The target is phosphohistidine phosphatase from a Spirochaetota bacterium.

Target sequence: MTRLTLLRHAKSVWDSPDQQDIDRTINDRGRREATLMGLVCAERLPPPDLVLVSPAVRARETVELFFEAWRDAKPEILVVEALYLAGLDDWRTILEENTGNAGHILVCSHQPGLGDFASWLCRDFSGKVPSATVISLLPESGKLAQDSAVLGFTGKPKDY

Starting minibinder sequence: MRRLFDVSDEEFEELRDAYDRYINYREYGYRPEDYEADMEYLHSFGDEYDVDPDDLRAAFGRN

Predicted structure:
């Protein structure tokens, strides 16, 4: 693996006491921002070979719109149950188990685990990770260890 | 907690209290108008500070 791209799902509808969290959807702003970031990444990044996505509806909706906009990308898309609200240790395990021979993996999941993982991999990464933020990392040895990747690209909706 | 949001200590506590009431409204004996006020506050805050409901759960979440 030579590139790992992290995508936080787009902005979601607000909590409702009677709604299951996993079923919460992205809102209208989230739909526009997911499409926007798909277009941005189409200009800035090589297409991913594999997408790992949280089972949460908001994550799957984000990936759908993101790749509708990124027309040249034809990744295999896998829903990975363990990505739902995944923490740092979950991210490490998931990537060890699901990377295969993919050169560029995109992972769509949640905060705070996404930002924690990015900071663990890349010493130079810090800061906020708003909805629909993209963090593209370059593992130096092709292996995922602490401080083992450099930042290749990052962008968020408000940048555009 | 303030490190998640660029707000005053007073605003942070107000945000935390509104979120807690909104999430646990049945336990607080909530009136419908109080629920709507907290929802409107949270929505407005979320738009202004670019904060998703998941961010509030991470900052203040109780099960």
């Amino acid at each position: 693996m030579t590139r790992l791209t992290l995508l936080r799902h787009a902005k979601s509808v607000w909590d409702s006491p009677d709604q299951q969290d996993i079923d919460r959807t992205i809102n209208d702003r989230g739909r526009r921002e997911a499409t926007l970031m798909g277009l941005v990444c189409a200009e800035r990044l090589p297409p991913p070979d594999l997408v790992l996505v949280s089972p949460a509806v908001r994550a799957r909706e984000t990936v759908e719109l993101f790749f509708e906009a990124w027309r040249d990308a034809k990744p295999e898309i896998l829903v990975v149950e363990a990505l739902y609200l995944a923490g740092l240790d979950d991210w490490r395990t998931i990537l060890e188990e699901n990377t295969g021979n993919a050169g560029h993996i995109l992972v769509c999941s949640h905060q705070p685990g996404l930002g924690d993982f990015a900071s663990w991999l890349c010493r130079d990464f810090s800061g906020k990770v708003p909805s629909a933020t993209v963090i593209s990392l370059l593992p130096e040895s092709g292996k995922l260890a602490q401080d083992s990747a450099v930042l290749g690209f990052t962008g968020k909706p408000k940048d555009y | 907690m303030r490190r998640l949001f660029d707000v005053s200590d007073e605003e942070f506590e107000e945000l935390r209290d509104a979120y807690d009431r909104y999430i646990n409204y049945r336990e607080y004996g909530y009136r419908p108008e109080d629920y709507e006020a907290d929802m409107e506050y949270l929505h407005s805050f979320g738009d202004e500070y670019d904060v998703d409901p998941d961010d509030l759960r991470a900052a203040f979440g109780r099960n």

Every structure and effect described here comes from computational prediction rather than measurement.

## Mutant 1: Y22F

Y22F removes the hydroxyl from Tyr22 in the binder's first helix, which only grazes target Trp14, Asp15, Ser16 and Pro17. The predicted effect on binding is strongly favorable, and the edit is kept. Phe22 settles against target Trp14, Ser16 and Pro17. Binder His43 and Pro53 also reach target Val13, and the histidine hydrogen-bonds to the target's Trp14 backbone. Shedding a polar group probably lets the ring sit closer to this largely nonpolar patch.

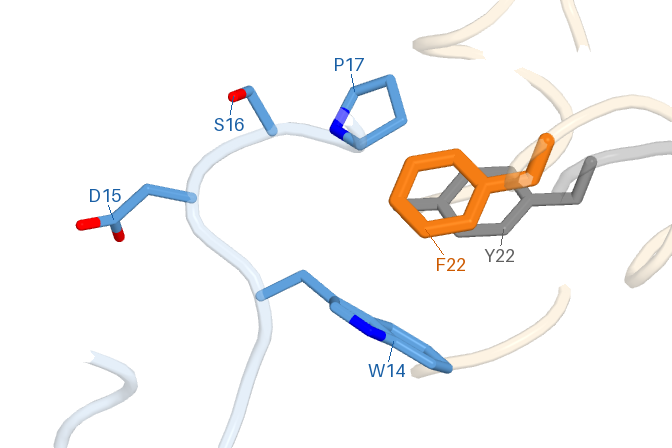
Y22F beside target Trp14, Asp15, Ser16 and Pro17, with the old side chain gray, the new one orange and target residues blue. Here and below, any dashes link polar atoms that lie close in one sampled model; only those that persist from model to model count as bonds in the text.

## Mutant 2: P53A

P53A replaces a proline in the binder's third helix that nestles among target Ser12, Val13, Trp14 and Arg24. Predicted affinity is compromised relative to the best design so far. Of those partners, alanine keeps only Trp14, suggesting it is too small for the site. A new salt bridge from binder Asp52 to target Arg8 does not compensate.

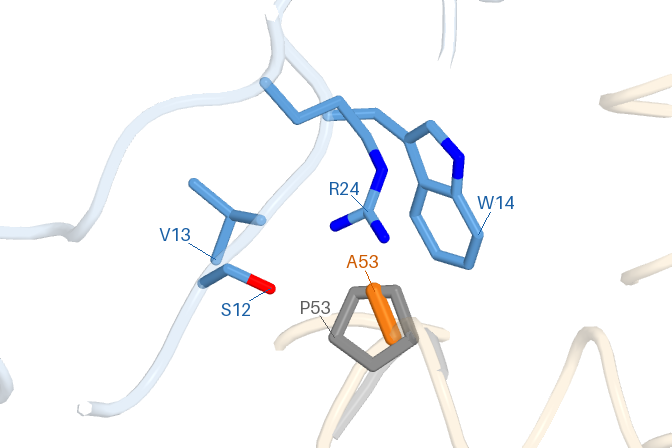
P53A with target Ser12, Val13, Trp14 and Arg24.

## Mutant 3: P53I

P53I puts a branched side chain where the same proline meets target Ser12, Val13, Trp14 and Arg24. This edit is predicted to strongly disfavor binding. Isoleucine keeps all but Ser12, yet binder Tyr19, Met39 and Leu42 come away from target Trp14. Its bulk may prevent the neighboring helices from seating.

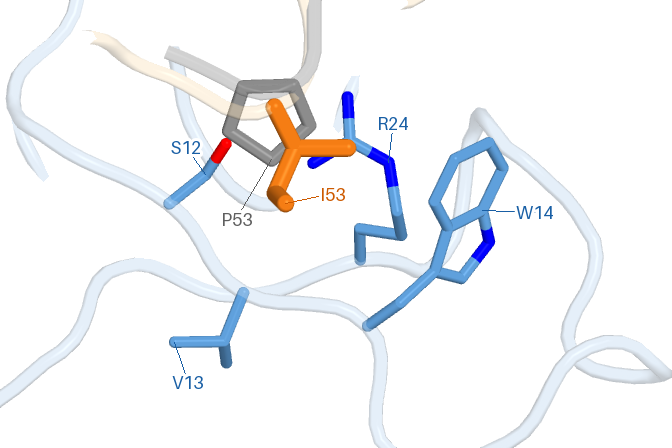
P53I among target Ser12, Val13, Trp14 and Arg24.

## Mutant 4: Y19E

Y19E substitutes an acid for binder Tyr19, which leans on target Trp14 from the first helix. The computed verdict is very unfavorable. Glu19 finds no lasting partner, and binder Met39 also loses that tryptophan. A charged carboxylate is probably a poor substitute for an aromatic ring against the indole.

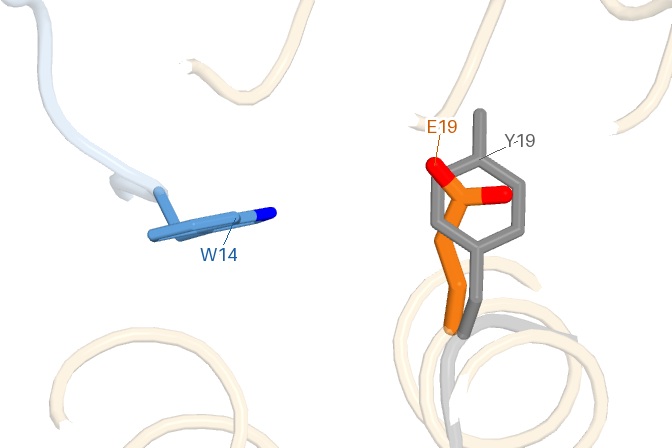
Y19E next to target Trp14.

## Mutant 5: Y35A

Y35A trims Tyr35 in the binder's second helix, where it rests on target Ser16 and Pro17. The binder's modelled hold tightens, so Y35A joins Y22F in the best design so far. Ala35 still touches target Pro17, binder Met39 gains target Ser16 and Pro17, and binder Asp52 pairs with target Arg8. Removing the ring may let the helix settle, outweighing the loss of polar links from binder Tyr25 and Arg26 to target Asp18.

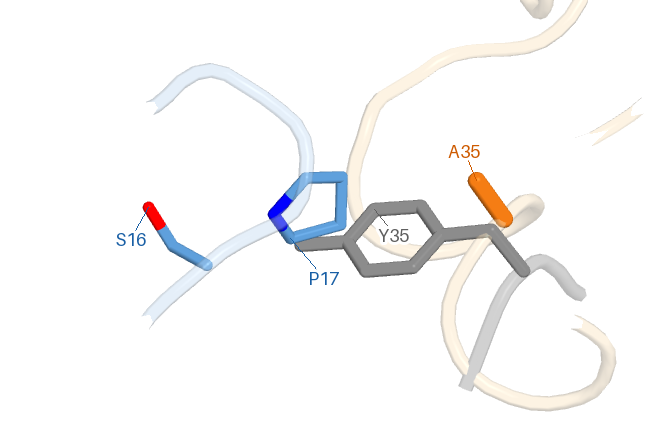
Y35A beside target Ser16 and Pro17.

## Mutant 6: P53A

P53A returns, now alongside Y35A, with the proline still contacting target Ser12, Val13, Trp14 and Arg24 beforehand. The edit is expected to weaken binding greatly. Alanine again retains only Trp14, and binder Ile23 loses that residue while binder Leu56 gains it. Both proline's ring surface and its backbone rigidity may be missed.

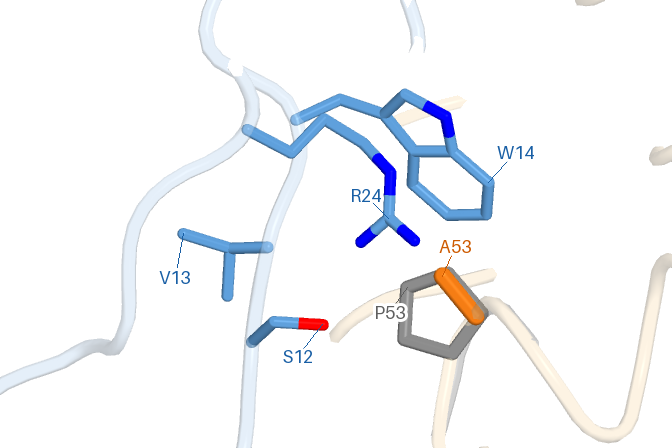
P53A against target Ser12, Val13, Trp14 and Arg24.

## Mutant 7: R3A

R3A shortens Arg3, a loop residue near the binder's N-terminus with no persistent target contact. The predicted effect on binding is neutral, and the edit is not kept. Alanine has no stable partner either, as fits a position outside the interface.

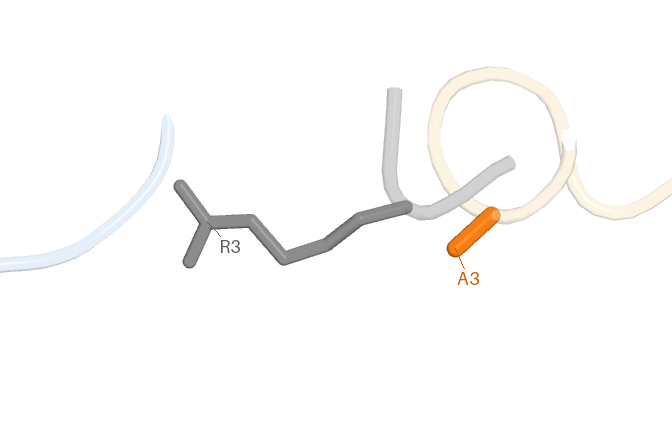
R3A, with no target residue near enough to draw.

## Mutant 8: L56I

L56I shifts the branch point of Leu56 in the binder's third helix, which just brushes target Trp14. Computed affinity falls. Isoleucine touches it equally lightly, but binder Ile23, Pro53 and Asp54 lose target Trp14, Arg24 and His110, respectively. Branching beside the backbone may nudge the helix out of place.

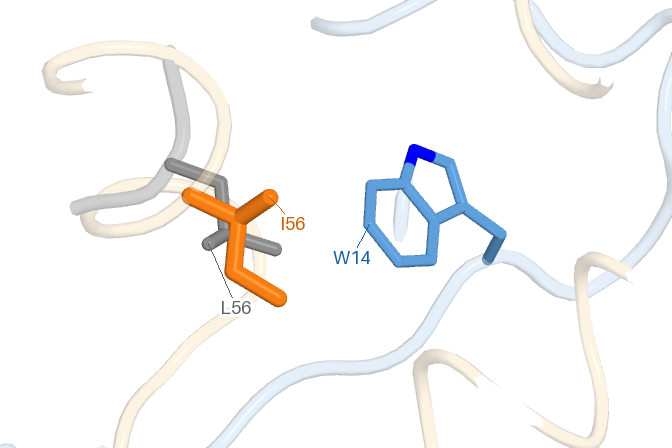
L56I near target Trp14.

## Mutant 9: D52N

D52N neutralizes Asp52, a binder loop residue that forms a salt bridge with target Arg8 and hydrogen-bonds to the side chain and backbone of target Ser12. In the prediction, this edit heavily disfavors binding. Asn52 hydrogen-bonds to target Ser12 and Ser131, but the salt bridge and backbone bond are gone. Since the shape hardly changes, charge is the likely requirement.

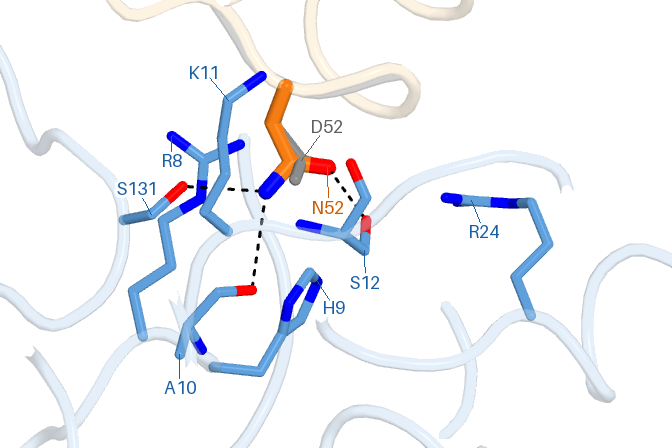
D52N with surrounding target residues, including Arg8, Ser12 and Ser131.

## Mutant 10: A58Y

A58Y enlarges Ala58 in the binder's third helix, which sits against target Pro112. The predicted binding verdict is neutral, so alanine stays. Tyrosine meets the same proline and adds no partner, suggesting spare room with little to gain from filling it.

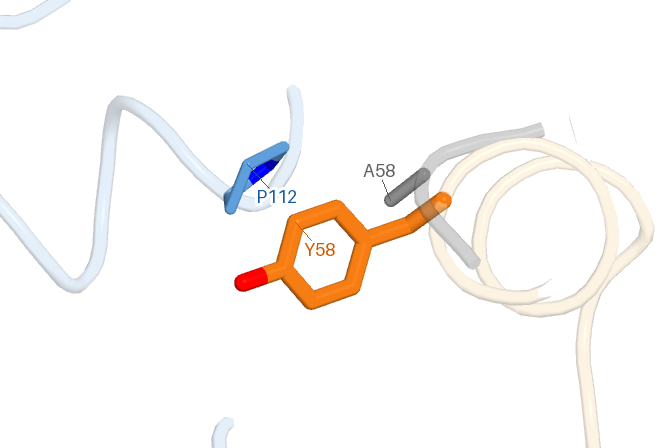
A58Y beside target Pro112.

## Mutant 11: H43N

H43N replaces His43 in the binder's second helix, which touches target Val13 and Trp14 and hydrogen-bonds to the latter's backbone. The modelled hold is essentially unchanged, and histidine remains. Asparagine preserves the hydrogen bond and the contact with target Val13, apparently enough to do the same job.

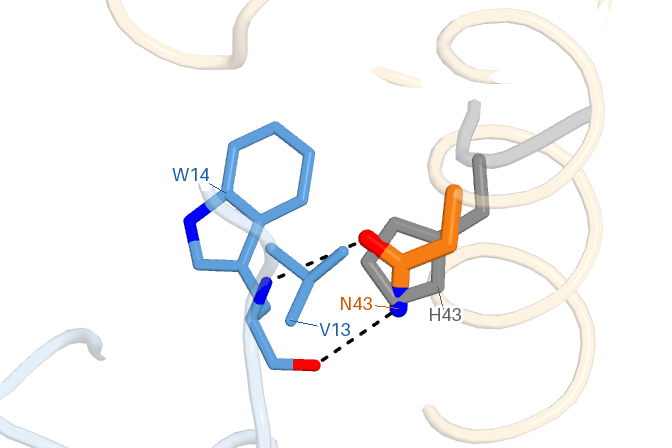
H43N with target Val13 and Trp14.

## Mutant 12: P53I

P53I is now made with Y35A present, again removing the ring lodged among target Ser12, Val13, Trp14 and Arg24. Binding is expected to weaken sharply. As before, isoleucine misses target Ser12, and binder Tyr19 loses target Trp14. With both a smaller and a larger replacement faring worse, proline's particular shape seems to matter.

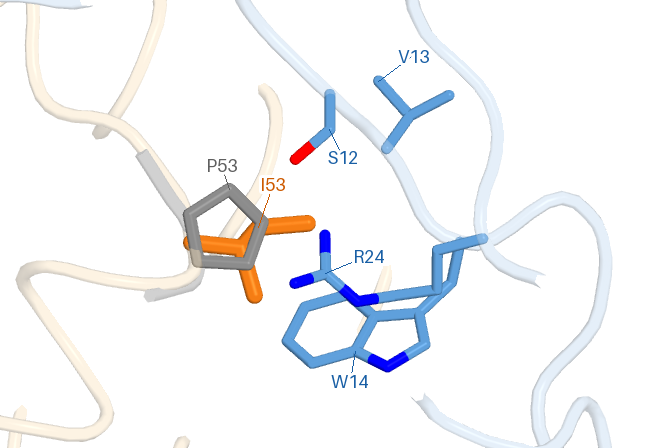
P53I beside target Ser12, Val13, Trp14 and Arg24.

## Mutant 13: E36M

E36M exchanges an acid for a nonpolar chain where the binder's second helix lies against target Pro17. The computed effect on binding is neutral, and Glu36 stays in the binder. Methionine makes the same contact, so charge probably matters little here.

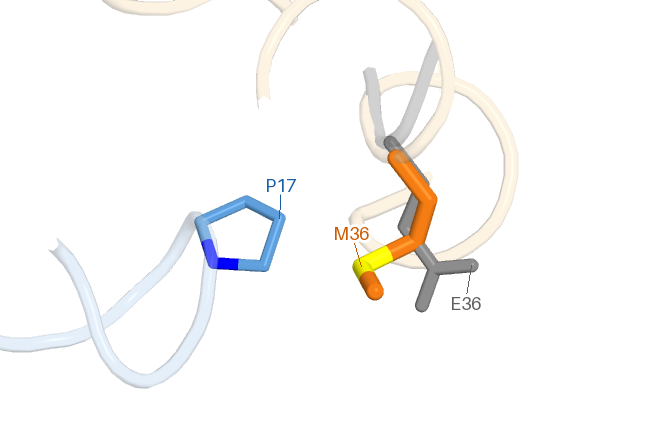
E36M next to target Pro17.

## Mutant 14: G46D

G46D adds a side chain to Gly46 in the binder's second helix, whose backbone hydrogen-bonds to target Lys11. Predicted affinity is compromised. Binder Asp46 and Asp50 both form salt bridges with that lysine, but binder Val51 loses its backbone bond to it, and binder Asp54 loses target His110. The new charge may draw the lysine out of a better arrangement.

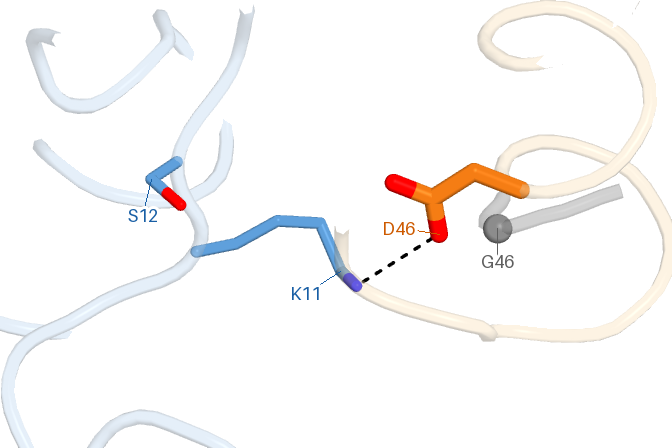
G46D with target Lys11 and Ser12.

## Mutant 15: D50H

D50H replaces Asp50, a binder loop residue that pairs with target Arg29 and Lys158. The edit has a neutral influence on predicted binding and is not carried forward. Histidine lies against target Arg29 and hydrogen-bonds to it, perhaps offsetting the lost salt bridges.

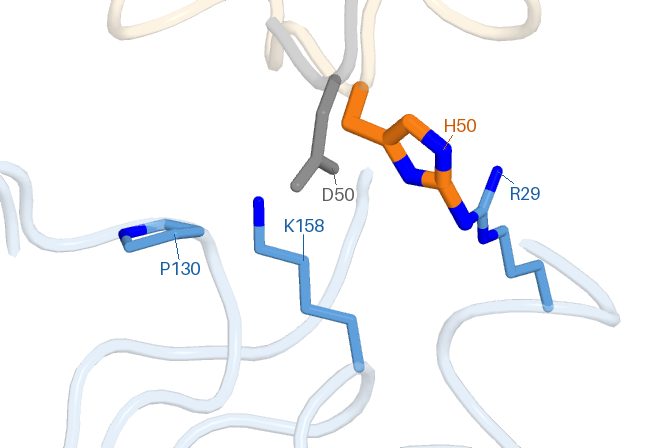
D50H among target Arg29, Pro130 and Lys158.

## Mutant 16: E36Q

E36Q turns binder Glu36, in contact with target Pro17, into its amide. The computed verdict is neutral, leaving the best design so far as it is. Glutamine only skims the proline, which suggests that this contact contributes little.

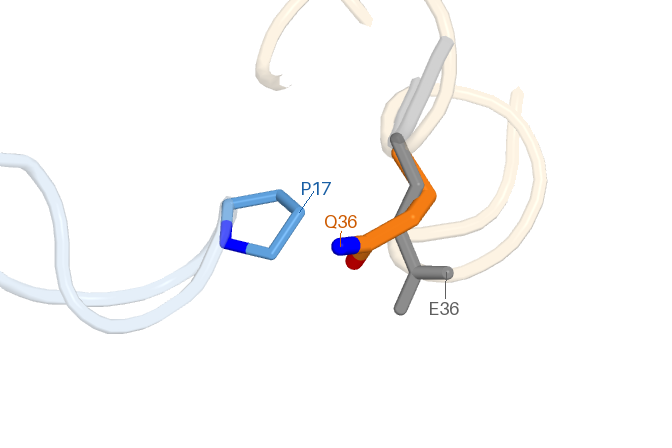
E36Q near target Pro17.

## Mutant 17: D55S

D55S removes the carboxylate of Asp55 in the binder's third helix, another salt-bridge partner of target Arg8. The predicted hold loosens considerably. Serine scarcely reaches the arginine, and binder Gly46 and Asp52 lose hydrogen bonds to target Lys11 and the Ser12 backbone, respectively. The target's Arg8 appears to need both acids to keep this region aligned.

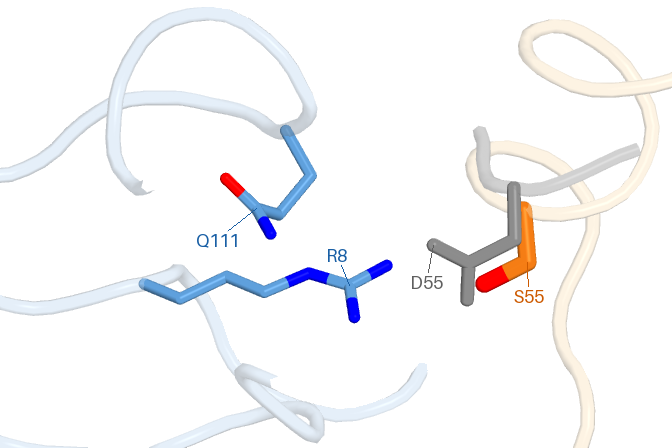
D55S with target Arg8 and Gln111.

## Mutant 18: Y19Q

Y19Q puts a neutral amide in place of binder Tyr19, whose ring rests on target Trp14. It is expected to weaken binding substantially. Like glutamate, glutamine makes no sustained target contact. The missing ring, more than any added charge, is therefore the likely cause in both mutants.

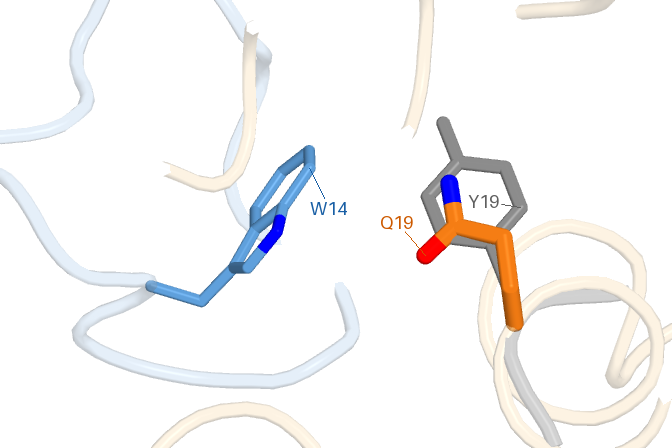
Y19Q beside target Trp14.

## Mutant 19: D54Y

D54Y replaces Asp54 in the binder's third helix. Though close to the like-charged target Asp21, this acid hydrogen-bonds to target His9 and His110 and forms salt bridges with target Arg24 and Arg58. The predicted effect on binding is severely detrimental. The mutant cannot be placed reliably, so its contacts are unknown. A bulky, uncharged ring presumably suits this basic pocket poorly.

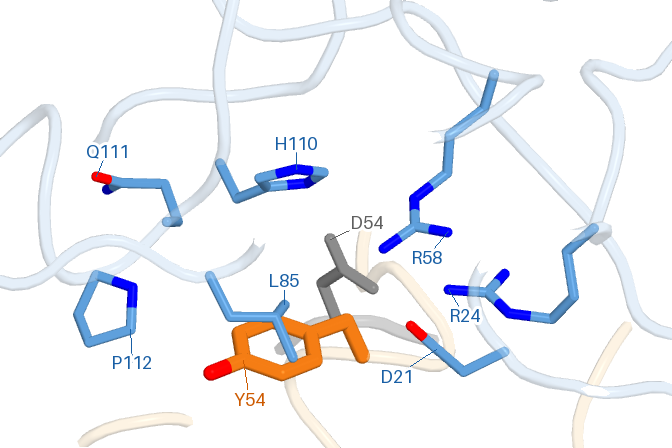
D54Y with nearby target residues, including Asp21, Arg24, Arg58 and His110.

## The resulting design

The best design overall carries Y22F and Y35A and is predicted to bind far better than the starting one.

Final sequence: MRRLFDVSDEEFEELRDAYDRFINYREYGYRPEDAEADMEYLHSFGDEYDVDPDDLRAAFGRN

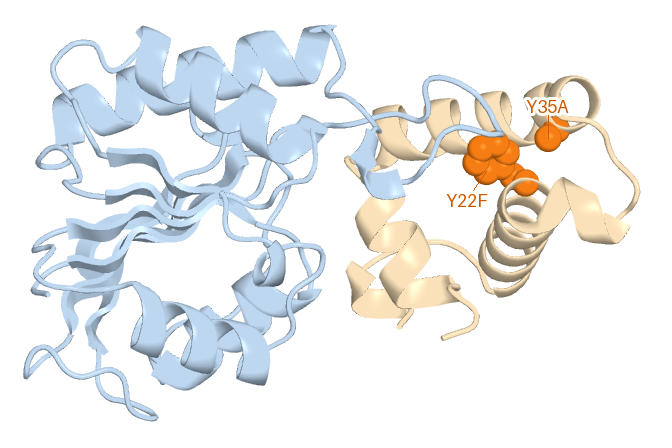
The final complex, with the target pale blue, the binder pale orange and the changed side chains as orange spheres.

## What this target wants

The predictions favor a cluster of aspartates facing the target's basic pocket: binder Asp52 and Asp55 on target Arg8, and binder Asp54 among target His9, Arg24, Arg58 and His110. Within that cluster, binder position 53 does best as proline. Around target Trp14 and Pro17, they favor close nonpolar packing, with an aromatic ring at binder position 19, phenylalanine over tyrosine at 22 and a small side chain at 35.

Binder positions 3, 36, 43, 50 and 58 tolerate the edits tried without predicted gain. The changes to avoid are neutralizing the clustered acids, replacing the proline, trading the ring at binder position 19 for a flexible polar chain, putting isoleucine at 56, and adding an acid at 46, even though it makes a new salt bridge.